Editing a minibinder against a tail assembly chaperone

The target is a tail assembly chaperone from Caudoviricetes sp.

Target sequence: MQKIKINATSIGREKPVVLPVTVANVKKTLEFQAKQYNDGKKLEKYFQDGQADTSDVDFLLDNNLVMANQLDNIVKYITDVLELTDEEVEKLNNASTNDVYTLSSEISSKFINPSGEEVEEGGTPSKPQQSINEH

Starting binder: SDIQEILREAYRHYLKEREEFLKEIVKALLSGENPEEYWKLVKEYDLFQFRFNQAMNAIASKNVIDELKDELSQ

Predicted complex (target, then binder):
Amino acid sequence: MQKIKINATSIGREKPVVLPVTVANVKKTLEFQAKQYNDGKKLEKYFQDGQADTSDVDFLLDNNLVMANQLDNIVKYITDVLELTDEEVEKLNNASTNDVYTLSSEISSKFINPSGEEVEEGGTPSKPQQSINEH
Amino acid sequence: SDIQEILREAYRHYLKEREEFLKEIVKALLSGENPEEYWKLVKEYDLFQFRFNQAMNAIASKNVIDELKDELSQ
């Protein structure tokens, strides 16, 4: 089975986490991406030509909710996919937003476009496809 | 208001940058030859989106505070 490696040092995992590219993990990733996109769409009404929302307070409330919901969704996604302990969830919630976004982007992008990374578990071949280092 | 126009101009600029980001991400994905470039671009894109929302929030918050100060000063 194809696998990916995730660097989660920000939450105290010193070795890369190896995750299988299963239907379940890809589905979780697609649902996560859909949630992130759908929350962002809530702000479009403020920027349509000829349509002005007259309240900057309404924009602030909606934008704060979008950012908060997206961060919450990121924490839940990472927790579910990496099967975090309660202590690791606490570390994640105390990490910087930059670190939280970096970790979620690594996980989601690798499930969508997994490389031919080597797999160390017996019997599963690892194939470098076009990952020979010419970049 | 002037602030609302600033926010709209910033958003139009954001949409152009977003389109350029997405074009590069799709190109990297379709090439299939360098997944590391795709991973890097997705990370940069996610951070770009969050940073833009922070900037918009800061601009709108400053305007609300300034308007409240004006009303209290009468």

All structures here are modeled, and every effect on binding is an estimate that no experiment has tested.

1. What do I3->Y and Q4->N do at the start of the binder's first helix? They bring a predicted gain, and both enter the working design. The old residues hardly engage the target, whereas Y3 rests against target D56, and N4 meets target D53 and hydrogen-bonds to T54's backbone and side chain. Binder R8 gains a salt bridge to target D53, while binder R12 loses one to D49. Anchoring this target loop probably helps, though neither edit can be credited alone.

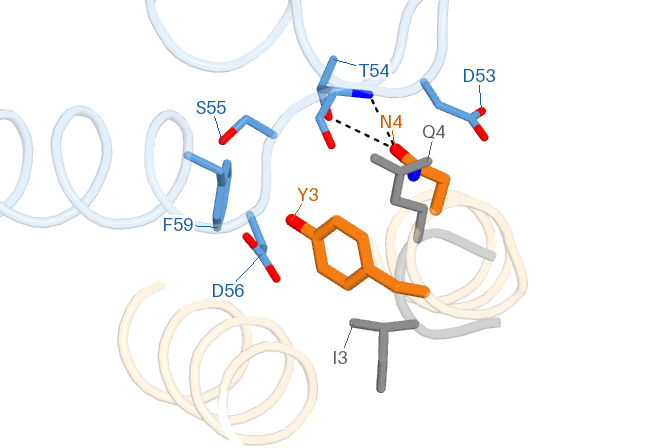
I3->Y and Q4->N are shown with old side chains gray, new ones orange, and target residues including D53, T54 and D56 blue. In every panel, a dashed line is a polar contact in that particular model; the description keeps to bonds found in a majority of the models.

2. What happens with R8->L, a turn along the helix? Predicted binding is essentially unchanged, and R8 stays. Arginine pairs with target D53 and hydrogen-bonds to Q51's backbone. Leucine can do neither, but lies against target G50 and Q51, which may offset the loss.

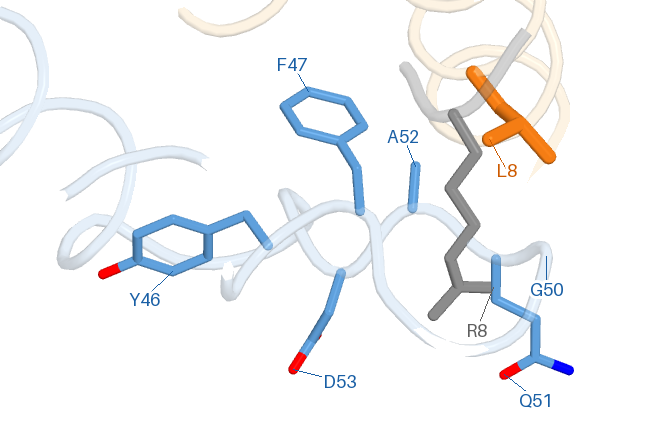
R8->L appears beside target G50, Q51 and D53.

3. How do L7->V and R8->E fare together? The pair ranks lower than the working design and is dropped. The shorter valine keeps target F47 but loses F59, while glutamate gives up the salt bridge to target D53 and sits near the like-charged D49. Either thinner packing or repulsion could be responsible.

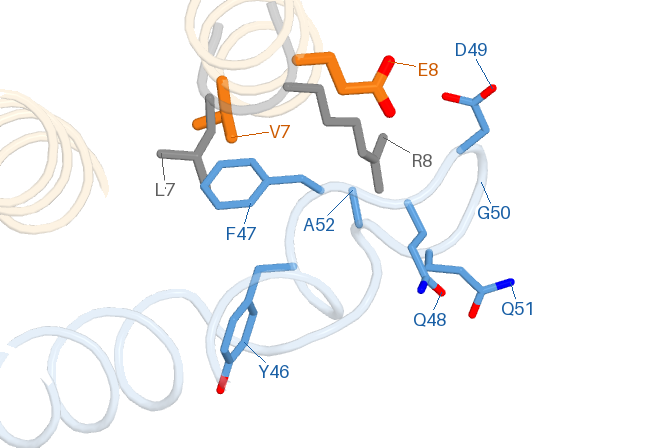
L7->V and R8->E are drawn with target F47, D49 and Q51.

4. What comes of V42->L in the second helix? The result is a large predicted loss, so V42 remains. Both side chains touch target S109, and the contacts do not explain the difference. Leucine may simply be too bulky here.

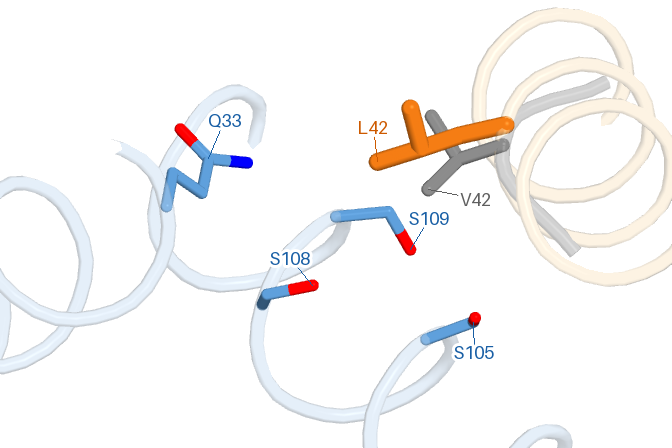
V42->L is shown near target S105, S108 and S109.

5. How does L47->I, also in the second helix, compare? It is inferior by the score and is not kept. Leucine fits against target N98 and Y101, which isoleucine only grazes. Since the two are the same size, branching nearer the backbone probably spoils the fit.

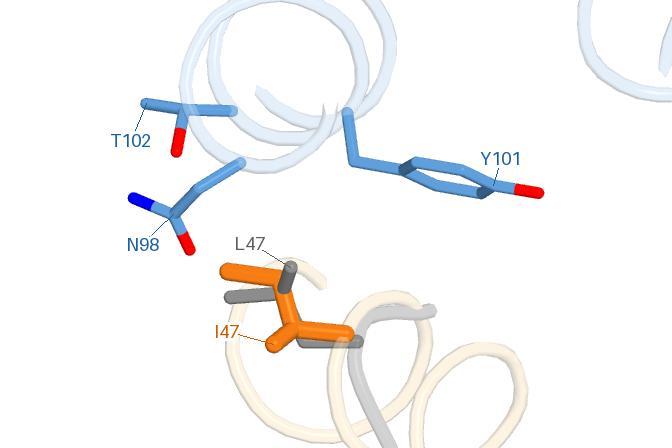
L47->I appears with target N98, Y101 and T102.

6. What does L29->M do late in the first helix? Predicted binding is reduced, and the edit is discarded. Leucine leans on target N113, whereas methionine merely brushes I112. The more flexible side chain may settle poorly against this loop.

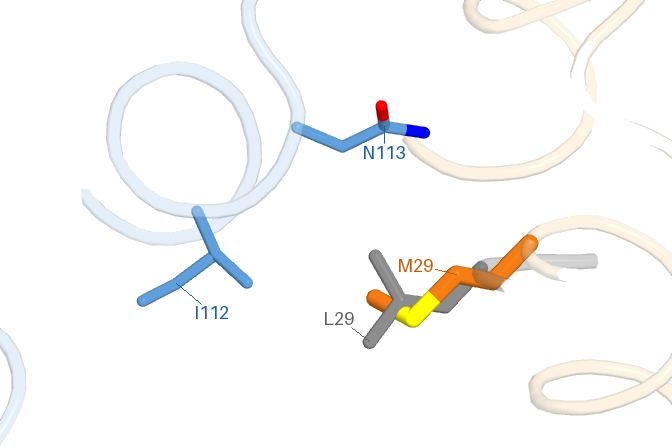
L29->M is drawn beside target I112 and N113.

7. What about E36->W, early in the second helix? It ranks lower, so E36 stays. Neither residue contacts the target consistently. Far away, binder L7 loses target F59, but no local contact accounts for the result.

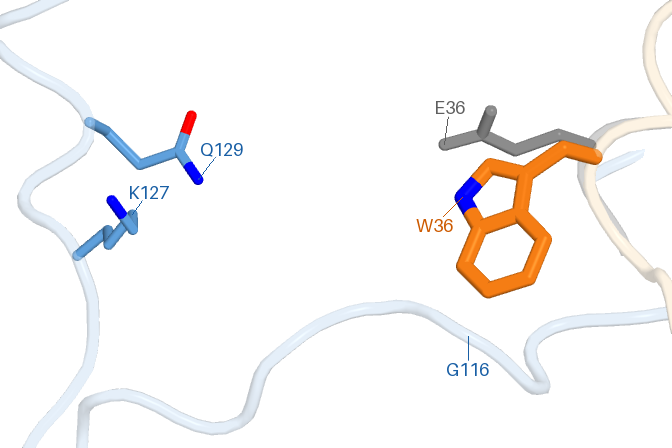
E36->W is shown with target G116, K127 and Q129.

8. How does L29->Y fare? It is predicted to strengthen binding and joins the working design. Tyrosine keeps leucine's contact with target N113, perhaps offering its amide a broader surface. Elsewhere, binder R8 gains contact with target F47 and a hydrogen bond to Q48's backbone, and binder R12 regains its salt bridge to target D49, so the benefit may be partly indirect.

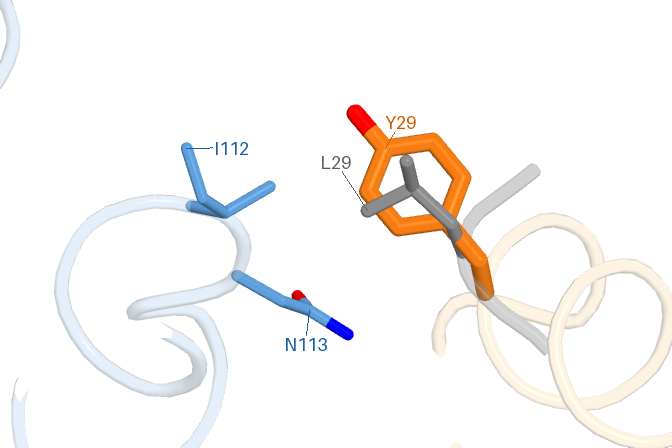
L29->Y appears beside target I112 and N113.

9. What follows from N57->L in the second helix? The design ranks far lower, and N57 is retained. Asparagine touches target L60 and hydrogen-bonds to target N63 and N64, bonds a leucine side chain cannot make. Their loss is a plausible cause, but the edited complex is modeled too uncertainly to read its contacts.

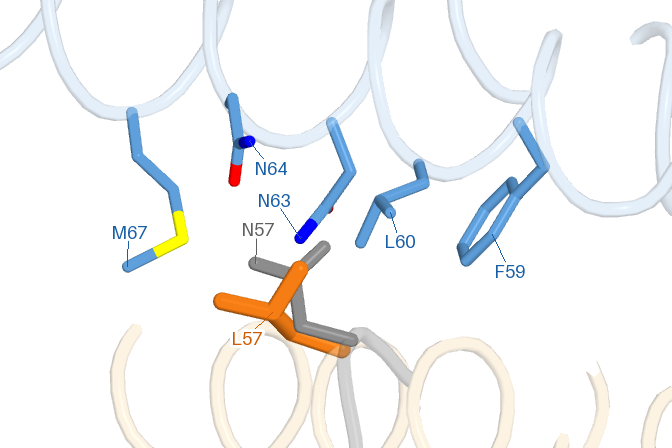
N57->L is drawn among target L60, N63 and N64.

10. What is the effect of L22->N in the first helix? Predicted binding is improved, and N22 is carried forward. Neither residue has a lasting contact with the target. Binder W39 picks up target S115, but the reason for the gain is unclear.

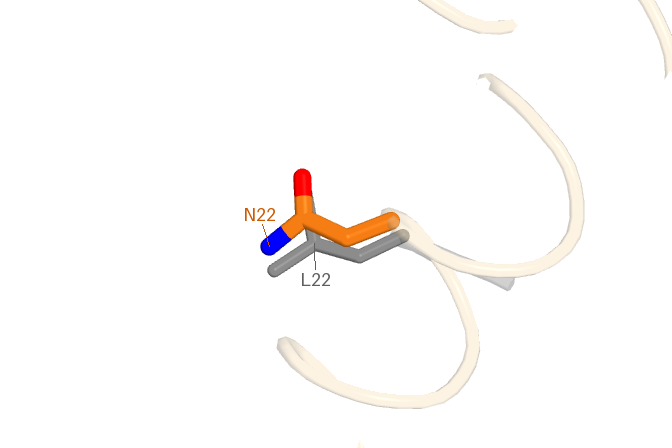
L22->N is shown with no target residue close enough to draw.

11. What does S1->I do at the binder's tip? This step gives a predicted loss, so S1 stays. Serine's backbone hydrogen-bonds to target D53, while isoleucine finds no stable partner. Binder Y3 and N4 also lose their packing against target D56 and D53, suggesting that this end loosens.

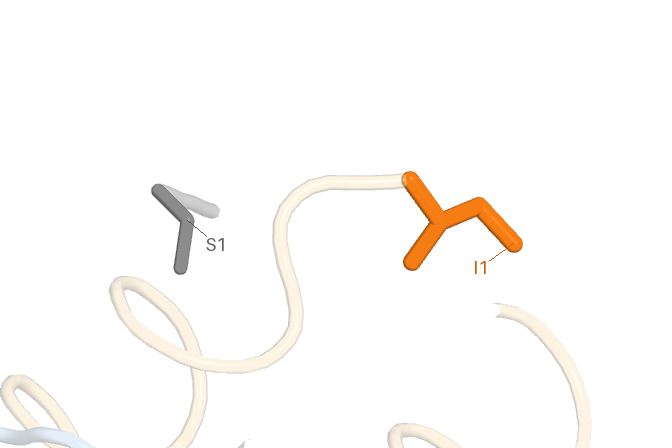
S1->I is shown with the old binder laid onto the new pose and no target residue close enough to draw.

12. How do V26->A and K43->I, one in each helix, compare with the working design? They rank about level with it, and neither is adopted. Position 26 makes no regular target contact either way. Isoleucine keeps lysine's contacts with target T102 and S105 and adds E106, hinting that a positive charge is dispensable here.

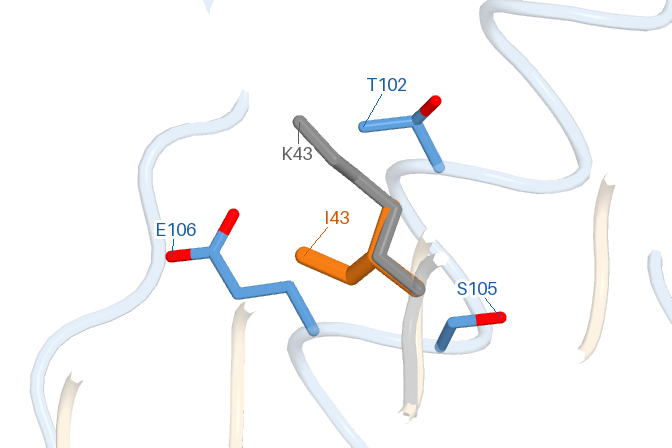
K43->I appears with target T102, S105 and E106.

13. What happens with V42->N? It is predicted to weaken binding and is set aside. Asparagine still meets target S109, though binder S1, N4 and L7 each lose a distant contact. Taken with the leucine result, this suggests that the site prefers a side chain both compact and nonpolar.

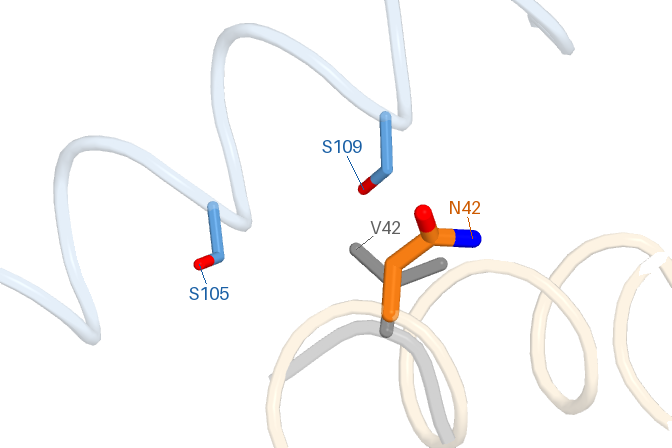
V42->N is drawn beside target S105 and S109.

14. Where does R12->V, in the first helix, leave the design? It ranks lower, so R12 remains. Arginine forms a salt bridge with target D49, which the short, uncharged valine cannot replace. Binder S1, Y3 and N4 lose contacts too, so the bridge may help position this helix along the acidic loop.

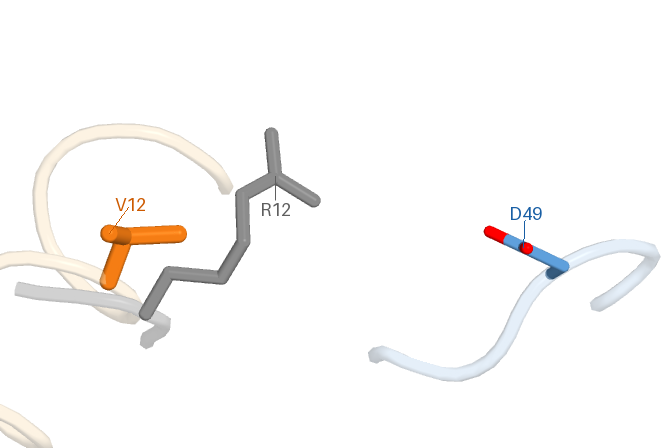
R12->V is shown with target D49.

15. What do R12->E and R51->L do together? Predicted binding is greatly reduced, and both are dropped. Glutamate forfeits the bridge to target D49 and may be repelled by it. In the second helix, leucine loses arginine's faint contact with target N98. The larger loss cannot be assigned to either edit alone.

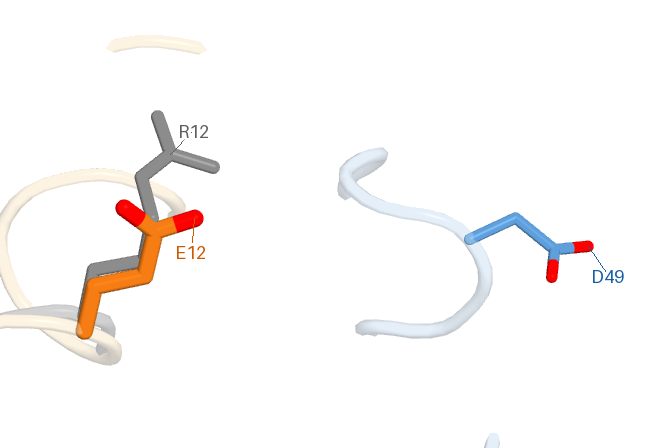
R12->E is drawn with target D49.

16. How does L47->F fare? It is far inferior by the score, and L47 stays. The ring still contacts target N98 and Y101, but binder N4, L7 and R8 lose contacts elsewhere. As with isoleucine, a different shape at this position may shift how the binder sits.

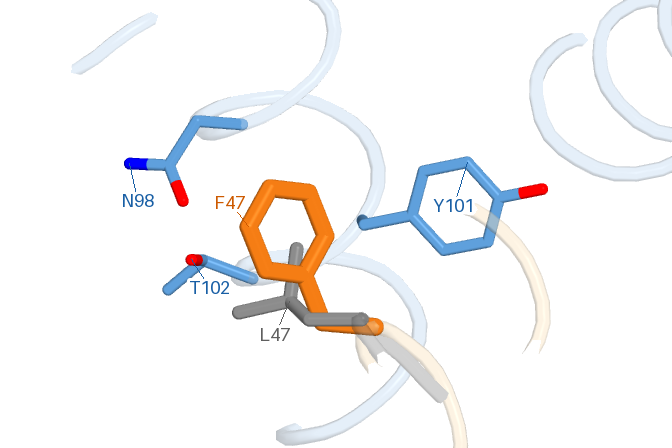
L47->F appears beside target N98, Y101 and T102.

17. What comes of F52->M and I59->L in the second helix? They produce a large predicted loss and are not kept. Methionine loses phenylalanine's glancing contact with target F47, and position 59 has no settled target contact before or after. Such small interface changes explain little, though the binder's own packing may be disturbed.

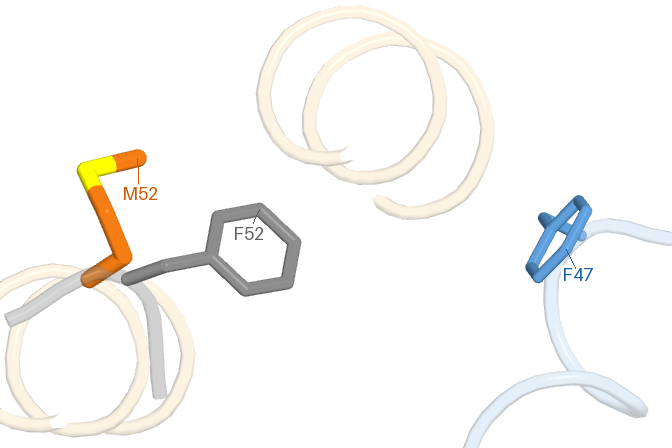
F52->M is shown with target F47.

The best design overall carries I3->Y, Q4->N, L22->N and L29->Y. It ranks far higher than the start, and its interface is predicted with confidence.

Final binder: SDYNEILREAYRHYLKEREEFNKEIVKAYLSGENPEEYWKLVKEYDLFQFRFNQAMNAIASKNVIDELKDELSQ

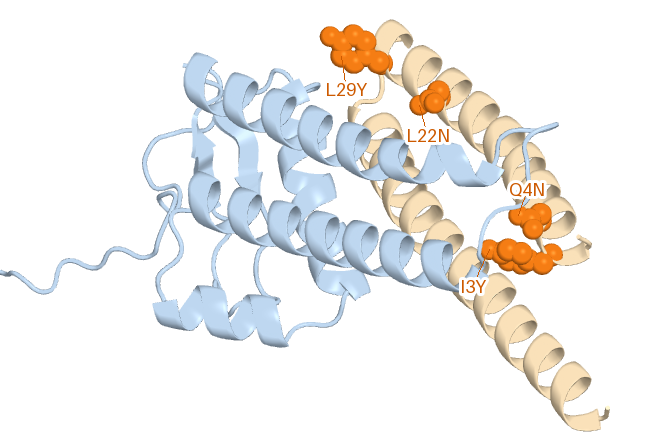
The final complex is shown with the target pale blue, the binder pale orange and the side chains that differ from the start as orange spheres.

What, then, does this target want from a binder? Along its acidic loop, the predictions favor hydrogen bonds and positive charge: binder S1 and N4 at target D53 and T54, with Y3 alongside, and R12 at target D49. Binder R8 also engages this loop, although leucine ranks similarly. Binder L7, Y11 and M56 supply hydrophobic surface for target F47, and tyrosine is the best residue tried at position 29, against target N113.

On the binder's second helix, the predictions favor compact V42 against target S109, leucine at position 47 against target N98 and Y101, and hydrogen-bonding N57 at target N63 and N64. Binder Y38, W39 and F50 add aromatic contacts that no step tests. The predictions argue against removing the charge at binder position 12, making positions 1 or 57 hydrophobic, or assuming that similar residues are interchangeable at 42 and 47. Positions with little target contact also need care: asparagine is favored at 22, while tryptophan at 36 and the paired edits at 52 and 59 are disfavored.